The target is a NADAR domain-containing protein from Eubacteriales; the sequence shown may be just one domain of it. Its site is mostly helical, combining hydrophobic and polar side chains with an acidic stretch, and is bordered by a short piece of strand and loop.

Target sequence: MVSDQHREVIDRFTGPYAFLSNFHPCRVTFYGMTFPSVEAAFQAAKCADHRDRAQFLAMTPEQAKRRGRQIRMRDDWDARKRTIMHNLLVHKFSENPDLIPKLLATGGAVLVEGNTWHDNYWGCCTCSRCGGRRGRNNLGRMLMELRADYMASYKEDGRT

The starting design is a 68-residue minibinder that faces this site with its strands and their connecting loops.

Starting sequence: RRRRERATARLRGRPVRALRRENEYATLYFARFPDSGERLFLAIDRDGGIVRHPRVTPEEAAIIRAAF

This is the structural model for those sequences.
Amino acid sequence: MVSDQHREVIDRFTGPYAFLSNFHPCRVTFYGMTFPSVEAAFQAAKCADHRDRAQFLAMTPEQAKRRGRQIRMRDDWDARKRTIMHNLLVHKFSENPDLIPKLLATGGAVLVEGNTWHDNYWGCCTCSRCGGRRGRNNLGRMLMELRADYMASYKEDGRT
Amino acid sequence: RRRRERATARLRGRPVRALRRENEYATLYFARFPDSGERLFLAIDRDGGIVRHPRVTPEEAAIIRAAF
């Protein structure tokens, strides 16, 4: 096995890498509605009452995150949230194709959603209490999987 | 019986080339119109749910899937 400790690491989705963040403004169509970010769509997806989803269409990611802590969450959220996030990321890149070259430009770098707000499920928290913990980095892992899929798609096109 | 990773089909009266990929969450279909370079996407999650690009109709999704 070639060790990945020699790979580049992008561990903050800010600056030139802000497009990797769920907070990045982009069109994401889900449930027949077009949300202004993955974050807004993700929080809408949590709603047990589907009538509550539309309020997220007008929210910034910050507003969506705060509102998402207040809604009644669907009973199957833990079972569905990974598939929902994956599907939202598929929509993100398919509906905003200018982001695809940016994703591919990260090459083989390890993508890590670094944060300081204790999220070790989607990312890796680097705060002093969490420091050194192995966050699951599910967001970064999904982005790297999609990067590989797009890379394969573009290579096939180039061959023919 | 093994399915191929590549297929061709016709959408909107035009040829398309498609690539099928699988990951932990879904089967992904990347379709491209060679005449324009336009790309379409379809995903079918592990529970059978269909996630498709908004410009891909259910009929078009079925055509893409059937090509494989």

All structures and effects on binding described here are computer predictions, not measurements. Swaps always refer to the binder, and each design is built from and compared with the best design so far.

## Design 1: V16A/F41L

Problem: What does V16A/F41L, which shrinks side chains in strands 2 and 4, do to the starting design?

Solution: It ranks far higher, and both swaps are carried forward. Binder F41 rests against target S94, whereas L41 also reaches the hydrophobic target V90. Position 16 makes no lasting contact either way. Leucine may fit this patch better, but neither swap is tested alone, and contacts also shift around target A152, E156 and D157.

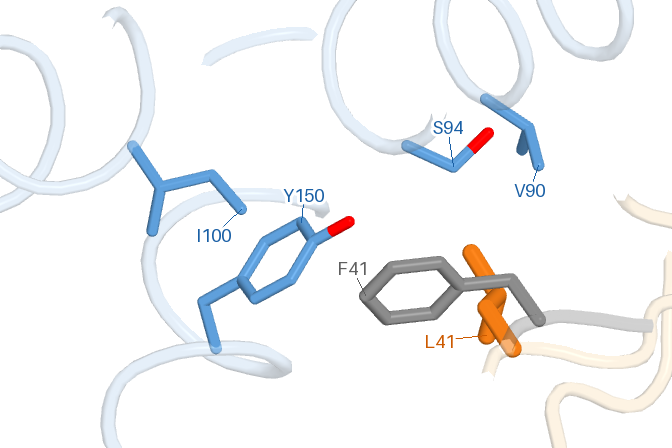
F41L beside target V90, S94, I100 and Y150, with the old side chain gray, the new one orange and target residues blue. Throughout, dashed lines are the polar contacts of just the one model drawn; the description keeps to bonds found in a majority of the models.

## Design 2: R6M/R32S

Problem: How does the binder fare when R6M/R32S replaces arginines in strands 1 and 3?

Solution: The design ranks lower and is dropped. Binder R6 hydrogen-bonds to the backbone of target A152, while M6 simply lies against target E156. Binder S32 trades a salt bridge with E156 for a hydrogen bond to target D157. Losing positive charge beside this acidic stretch is a plausible cost.

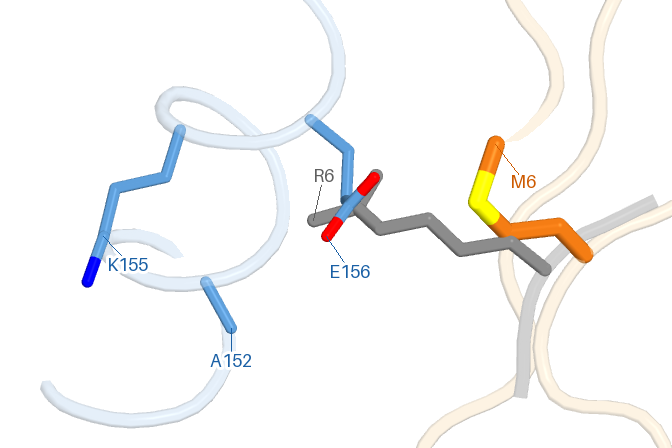
R6M with target A152, K155 and E156.

## Design 3: P15R/I64L

Problem: What follows from P15R/I64L, in strand 2 and the binder's helix?

Solution: The ranking holds about level, so the swaps are not kept. Neither position has a steady contact with the target before or after, which may explain the indifference.

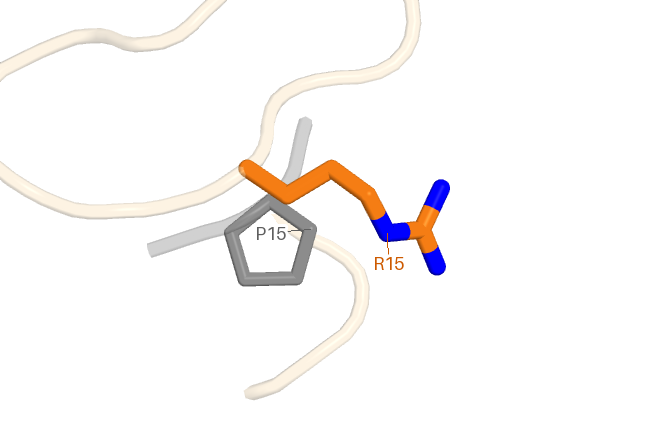
P15R, with no target residue near enough to draw.

## Design 4: G49Y/V56M

Problem: What is the effect of G49Y/V56M, which enlarges residues in strand 5 and a loop?

Solution: This design ranks higher and becomes the best design so far. Where binder G49 offers no side chain, Y49 packs against target F30 and N87 and hydrogen-bonds to target H91. Position 56 stays out of contact. Tyrosine, pairing a broad ring with a hydroxyl, is the likelier contributor, though the swaps arrive together.

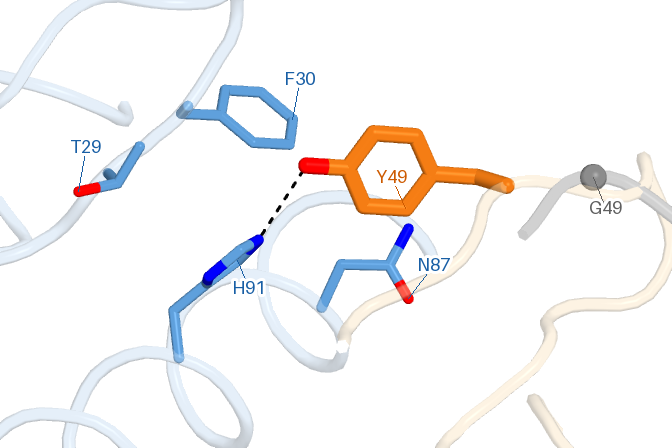
G49Y with target T29, F30, N87 and H91.

## Design 5: R21G/F30W

Problem: Where does R21G/F30W, in strands 2 and 3, leave the design?

Solution: It ranks far lower and is discarded, with no reliable binding arrangement predicted. In the best design so far, binder R21 forms a salt bridge with target D149, and binder F30 sits against target D149, Y150 and S153. Glycine removes the charge and may loosen the strand, while tryptophan may crowd the helix.

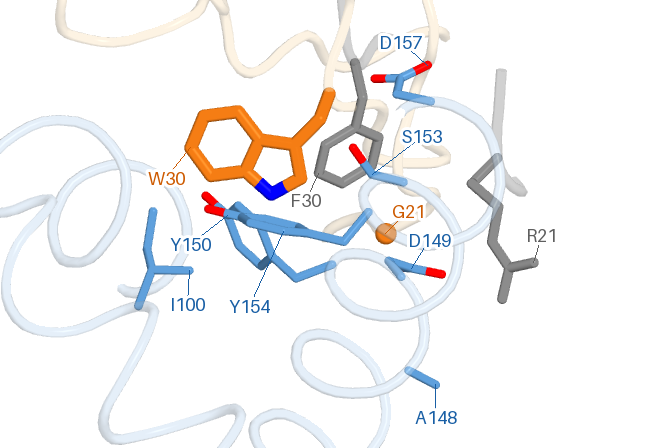
F30W and R21G, overlaid on the earlier design's pose, with target I100, A148, D149, Y150, S153, Y154 and D157.

## Design 6: R21A/E24D

Problem: What happens when R21A/E24D shortens side chains in strand 2 and the next loop?

Solution: The ranking falls far lower, and neither swap stays. The variant's placement is uncertain. Alanine cannot reproduce binder R21's salt bridge to target D149, whereas binder E24 only grazes target E145. Both designs lacking R21 fare badly, suggesting that it matters, although each carries a second swap.

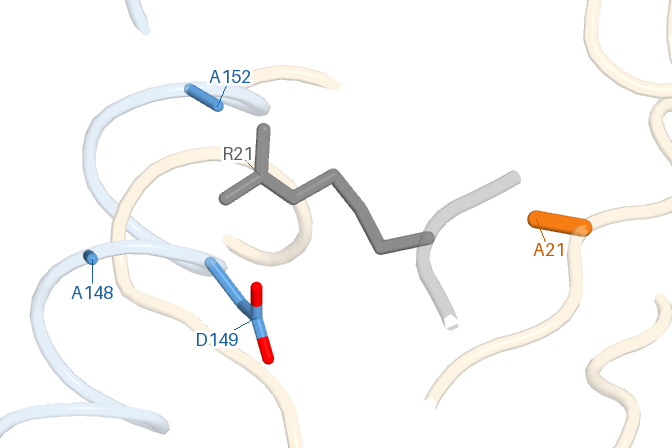
R21A, overlaid on the earlier design's pose, with target A148, D149 and A152.

## Design 7: L19A/N23F

Problem: How does strand 2 respond to L19A/N23F?

Solution: The design ranks far lower, cannot be placed with confidence, and is set aside. Binder L19 covers target A152, S153 and E156, and binder N23 hydrogen-bonds to target H86. Alanine would cover less surface, and a phenylalanine side chain cannot make that bond; either loss could be responsible.

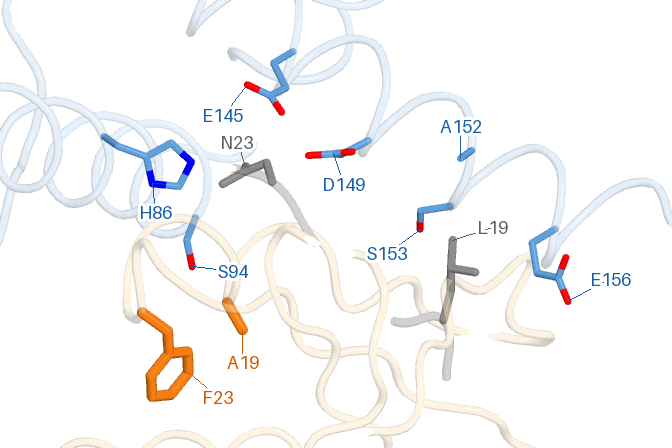
L19A and N23F, overlaid on the earlier design's pose, with target H86, S94, E145, D149, A152, S153 and E156.

## Design 8: L41F/Y49D

Problem: What comes of L41F/Y49D, restoring phenylalanine in strand 4 and putting an acid in strand 5?

Solution: It ranks far lower and is not kept. Binder residue 41 shifts from target V90 to S94. The short, charged D49 loses all of tyrosine's contacts with target F30, N87 and H91, which probably accounts for much of the drop.

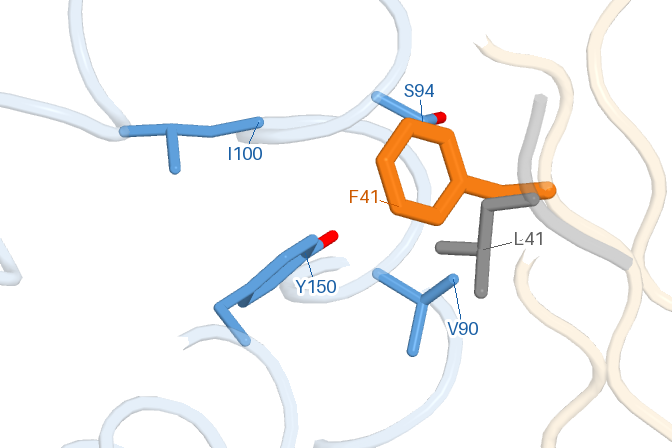
L41F with target V90, S94, I100 and Y150.

## Design 9: L41E/Y49L

Problem: How does L41E/Y49L, with an acid in strand 4 and leucine in strand 5, compare?

Solution: This pair ranks far lower and is dropped. Binder E41 leaves target V90, hydrogen-bonds to target S94 and lies against Y150, perhaps at the price of partly burying a charge. Binder L49 only brushes target N87, suggesting that hydrophobicity alone cannot replace tyrosine.

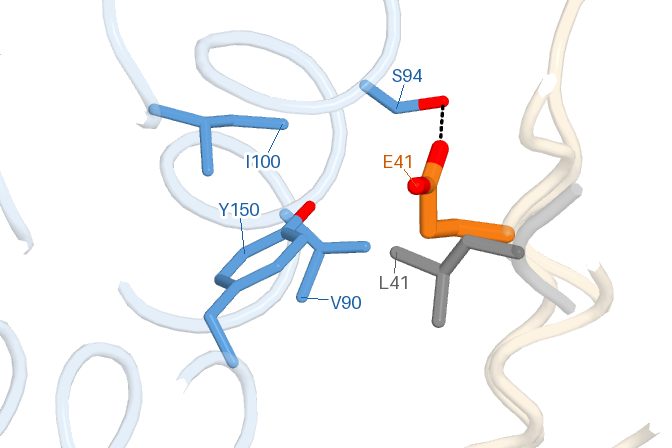
L41E with target V90, S94, I100 and Y150.

## Design 10: A43S/R55G

Problem: What changes with A43S/R55G, in strand 4 and a loop?

Solution: The design ranks higher, and both swaps are carried forward. Binder residue 43 just skims target V90 as either alanine or serine, and residue 55 has no lasting contact. The contacts do not explain the gain.

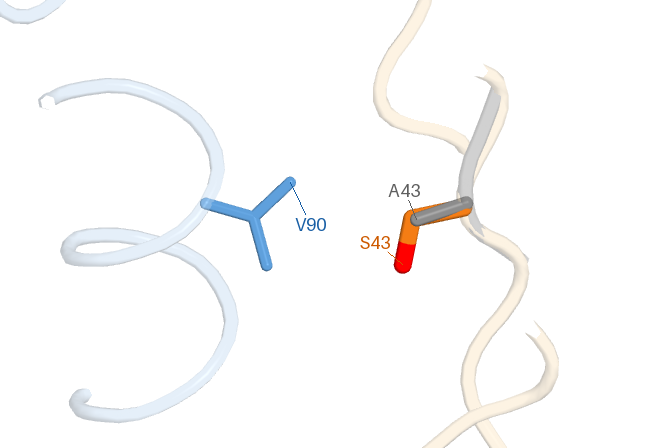
A43S beside target V90.

## Design 11: F30R/Y49V

Problem: What is the result of exchanging aromatic residues in strands 3 and 5 through F30R/Y49V?

Solution: The result ranks far lower and is discarded. Binder R30 keeps contact with target Y150 but loses D149 and S153, despite a charge that could complement the aspartate. Binder V49 hardly reaches target N87 and loses target F30 and H91. Ring shape seems useful at one or both positions.

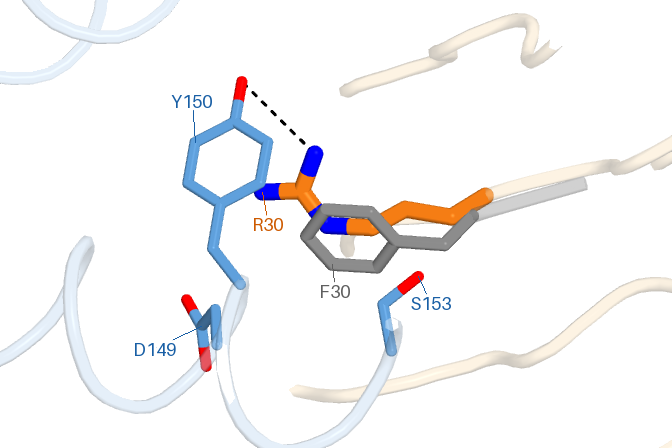
F30R with target D149, Y150 and S153.

## Design 12: E24D/H53Y

Problem: How do the loop swaps E24D/H53Y affect the design?

Solution: Together they rank far lower and are not retained. Binder E24 sits near the like-charged target E145, while D24 has no steady contact. Binder residue 53 makes only glancing contact with target S94 before and after. These small differences leave the drop unexplained.

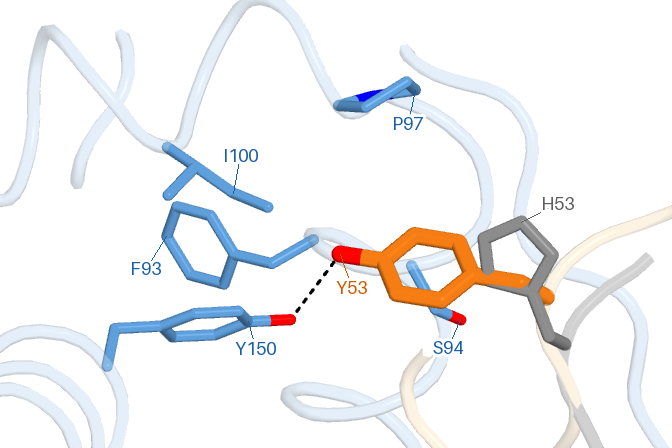
H53Y with target F93, S94, P97, I100 and Y150.

## Design 13: S43M/D45Q

Problem: What does lengthening side chains in strand 4 with S43M/D45Q do?

Solution: The design ranks lower, so the best design so far stands. Binder M43 packs more fully against target V90 than serine does. Binder Q45 preserves aspartate's contact with target T83 and hydrogen bond to N87. Added bulk or lost charge may hurt, but the contacts show no clear cause.

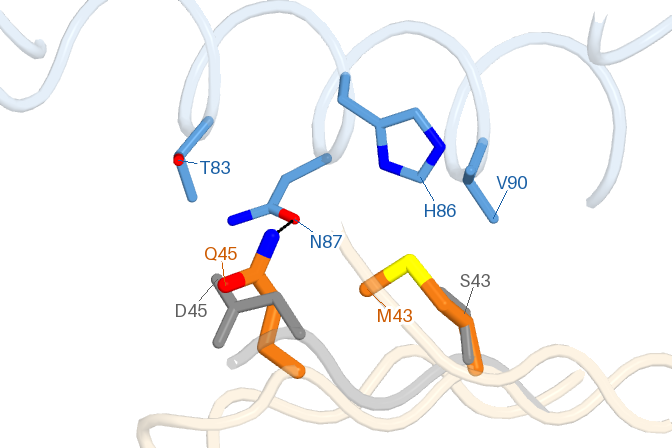
D45Q and S43M with target T83, H86, N87 and V90.

## Design 14: R17E/R39G

Problem: Where does R17E/R39G, replacing arginines in strands 2 and 4, rank?

Solution: Far lower, with no dependable arrangement predicted, and it is dropped. Binder R17 has no steady contact, but binder R39 hydrogen-bonds to target S153, lies along Y154 and forms a salt bridge with D157. Glycine can do none of this, making it the likelier cause, though E17 also adds negative charge facing an acidic site from afar.

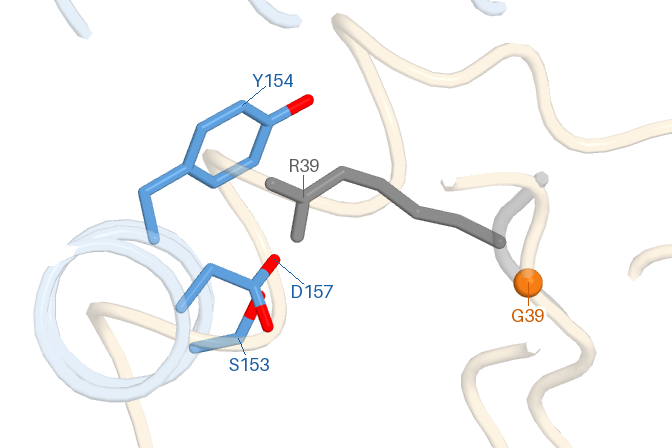
R39G, overlaid on the earlier design's pose, with target S153, Y154 and D157.

## Design 15: A26S/L41A

Problem: What is the outcome of A26S/L41A, in strands 3 and 4?

Solution: It ranks about the same and is not adopted. Binder residue 26 grazes target H86 either way. Binder A41 gives up target V90 and only brushes S94 and Y150. New contacts elsewhere, including binder L28 against target H86, may compensate; leucine at 41 appears dispensable here.

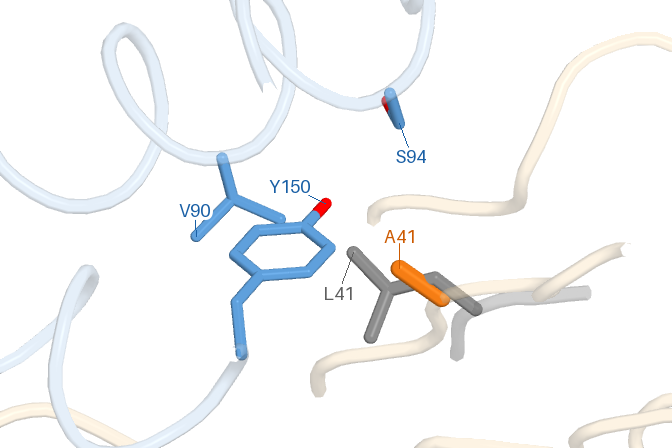
L41A with target V90, S94 and Y150.

## Design 16: F30H/L41F

Problem: How does F30H/L41F, in strands 3 and 4, turn out?

Solution: The ranking is essentially unchanged, and the swaps are not kept. Binder H30 preserves phenylalanine's contacts with target D149, Y150 and S153, consistent with a similarly sized ring sufficing. Binder F41 exchanges target V90 for S94, I100 and Y150, and binder R4 gains a salt bridge to target D149. This tolerance of F41 points to Y49D in design 8 and cautions against crediting F41L alone in design 1.

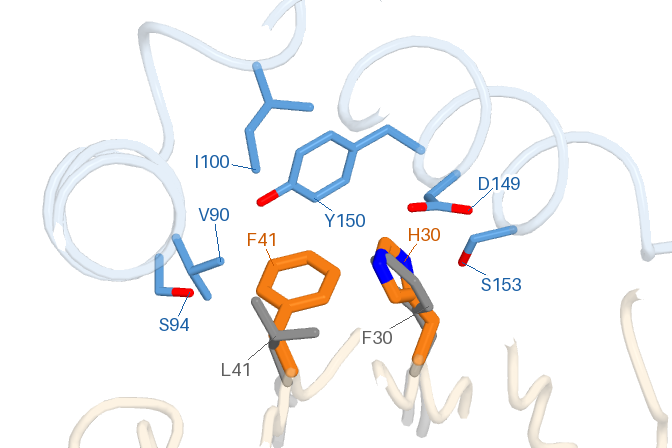
F30H and L41F with target V90, S94, I100, D149, Y150 and S153.

## What the predictions favor

The best overall is design 10, carrying V16A/F41L/A43S/G49Y/R55G/V56M. It ranks far higher than the start, and its interface is predicted with confidence.

Final sequence: RRRRERATARLRGRPARALRRENEYATLYFARFPDSGERLLLSIDRDGYIVRHPGMTPEEAAIIRAAF

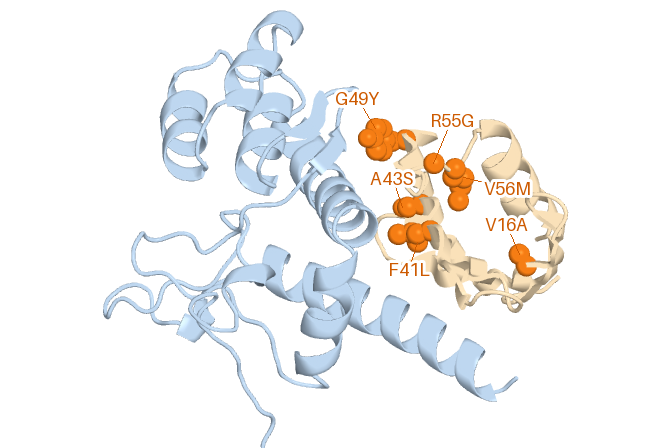
The final complex, with the target pale blue, the binder pale orange and side chains that differ from the start as orange spheres.

Because swaps come in pairs, preferences at single positions are inferences. Along the target's acidic helix, the predictions favor binder arginines: R21 at target D149, R6 at E156, and R32 and R39 at D157. Between them, binder L19 covers target A152 and S153, and a modest ring at binder position 30, phenylalanine or histidine, meets target D149, Y150 and S153.

Across the site, they favor binder Y49 against target F30, N87 and H91, with polar binder N23 and D45 hydrogen-bonding to target H86 and N87. Binder Y25, D47 and V51 also contact the target but are never varied. Near target V90, binder position 41 accepts several hydrophobic sizes, and a small residue at 43 appears sufficient.

The predictions argue against stripping the interface arginines, trimming L19, or replacing Y49 with aspartate, leucine or valine. Binder F23, D24, W30, R30, E41 and Y53 also call for caution, since each appears only in designs that rank far lower.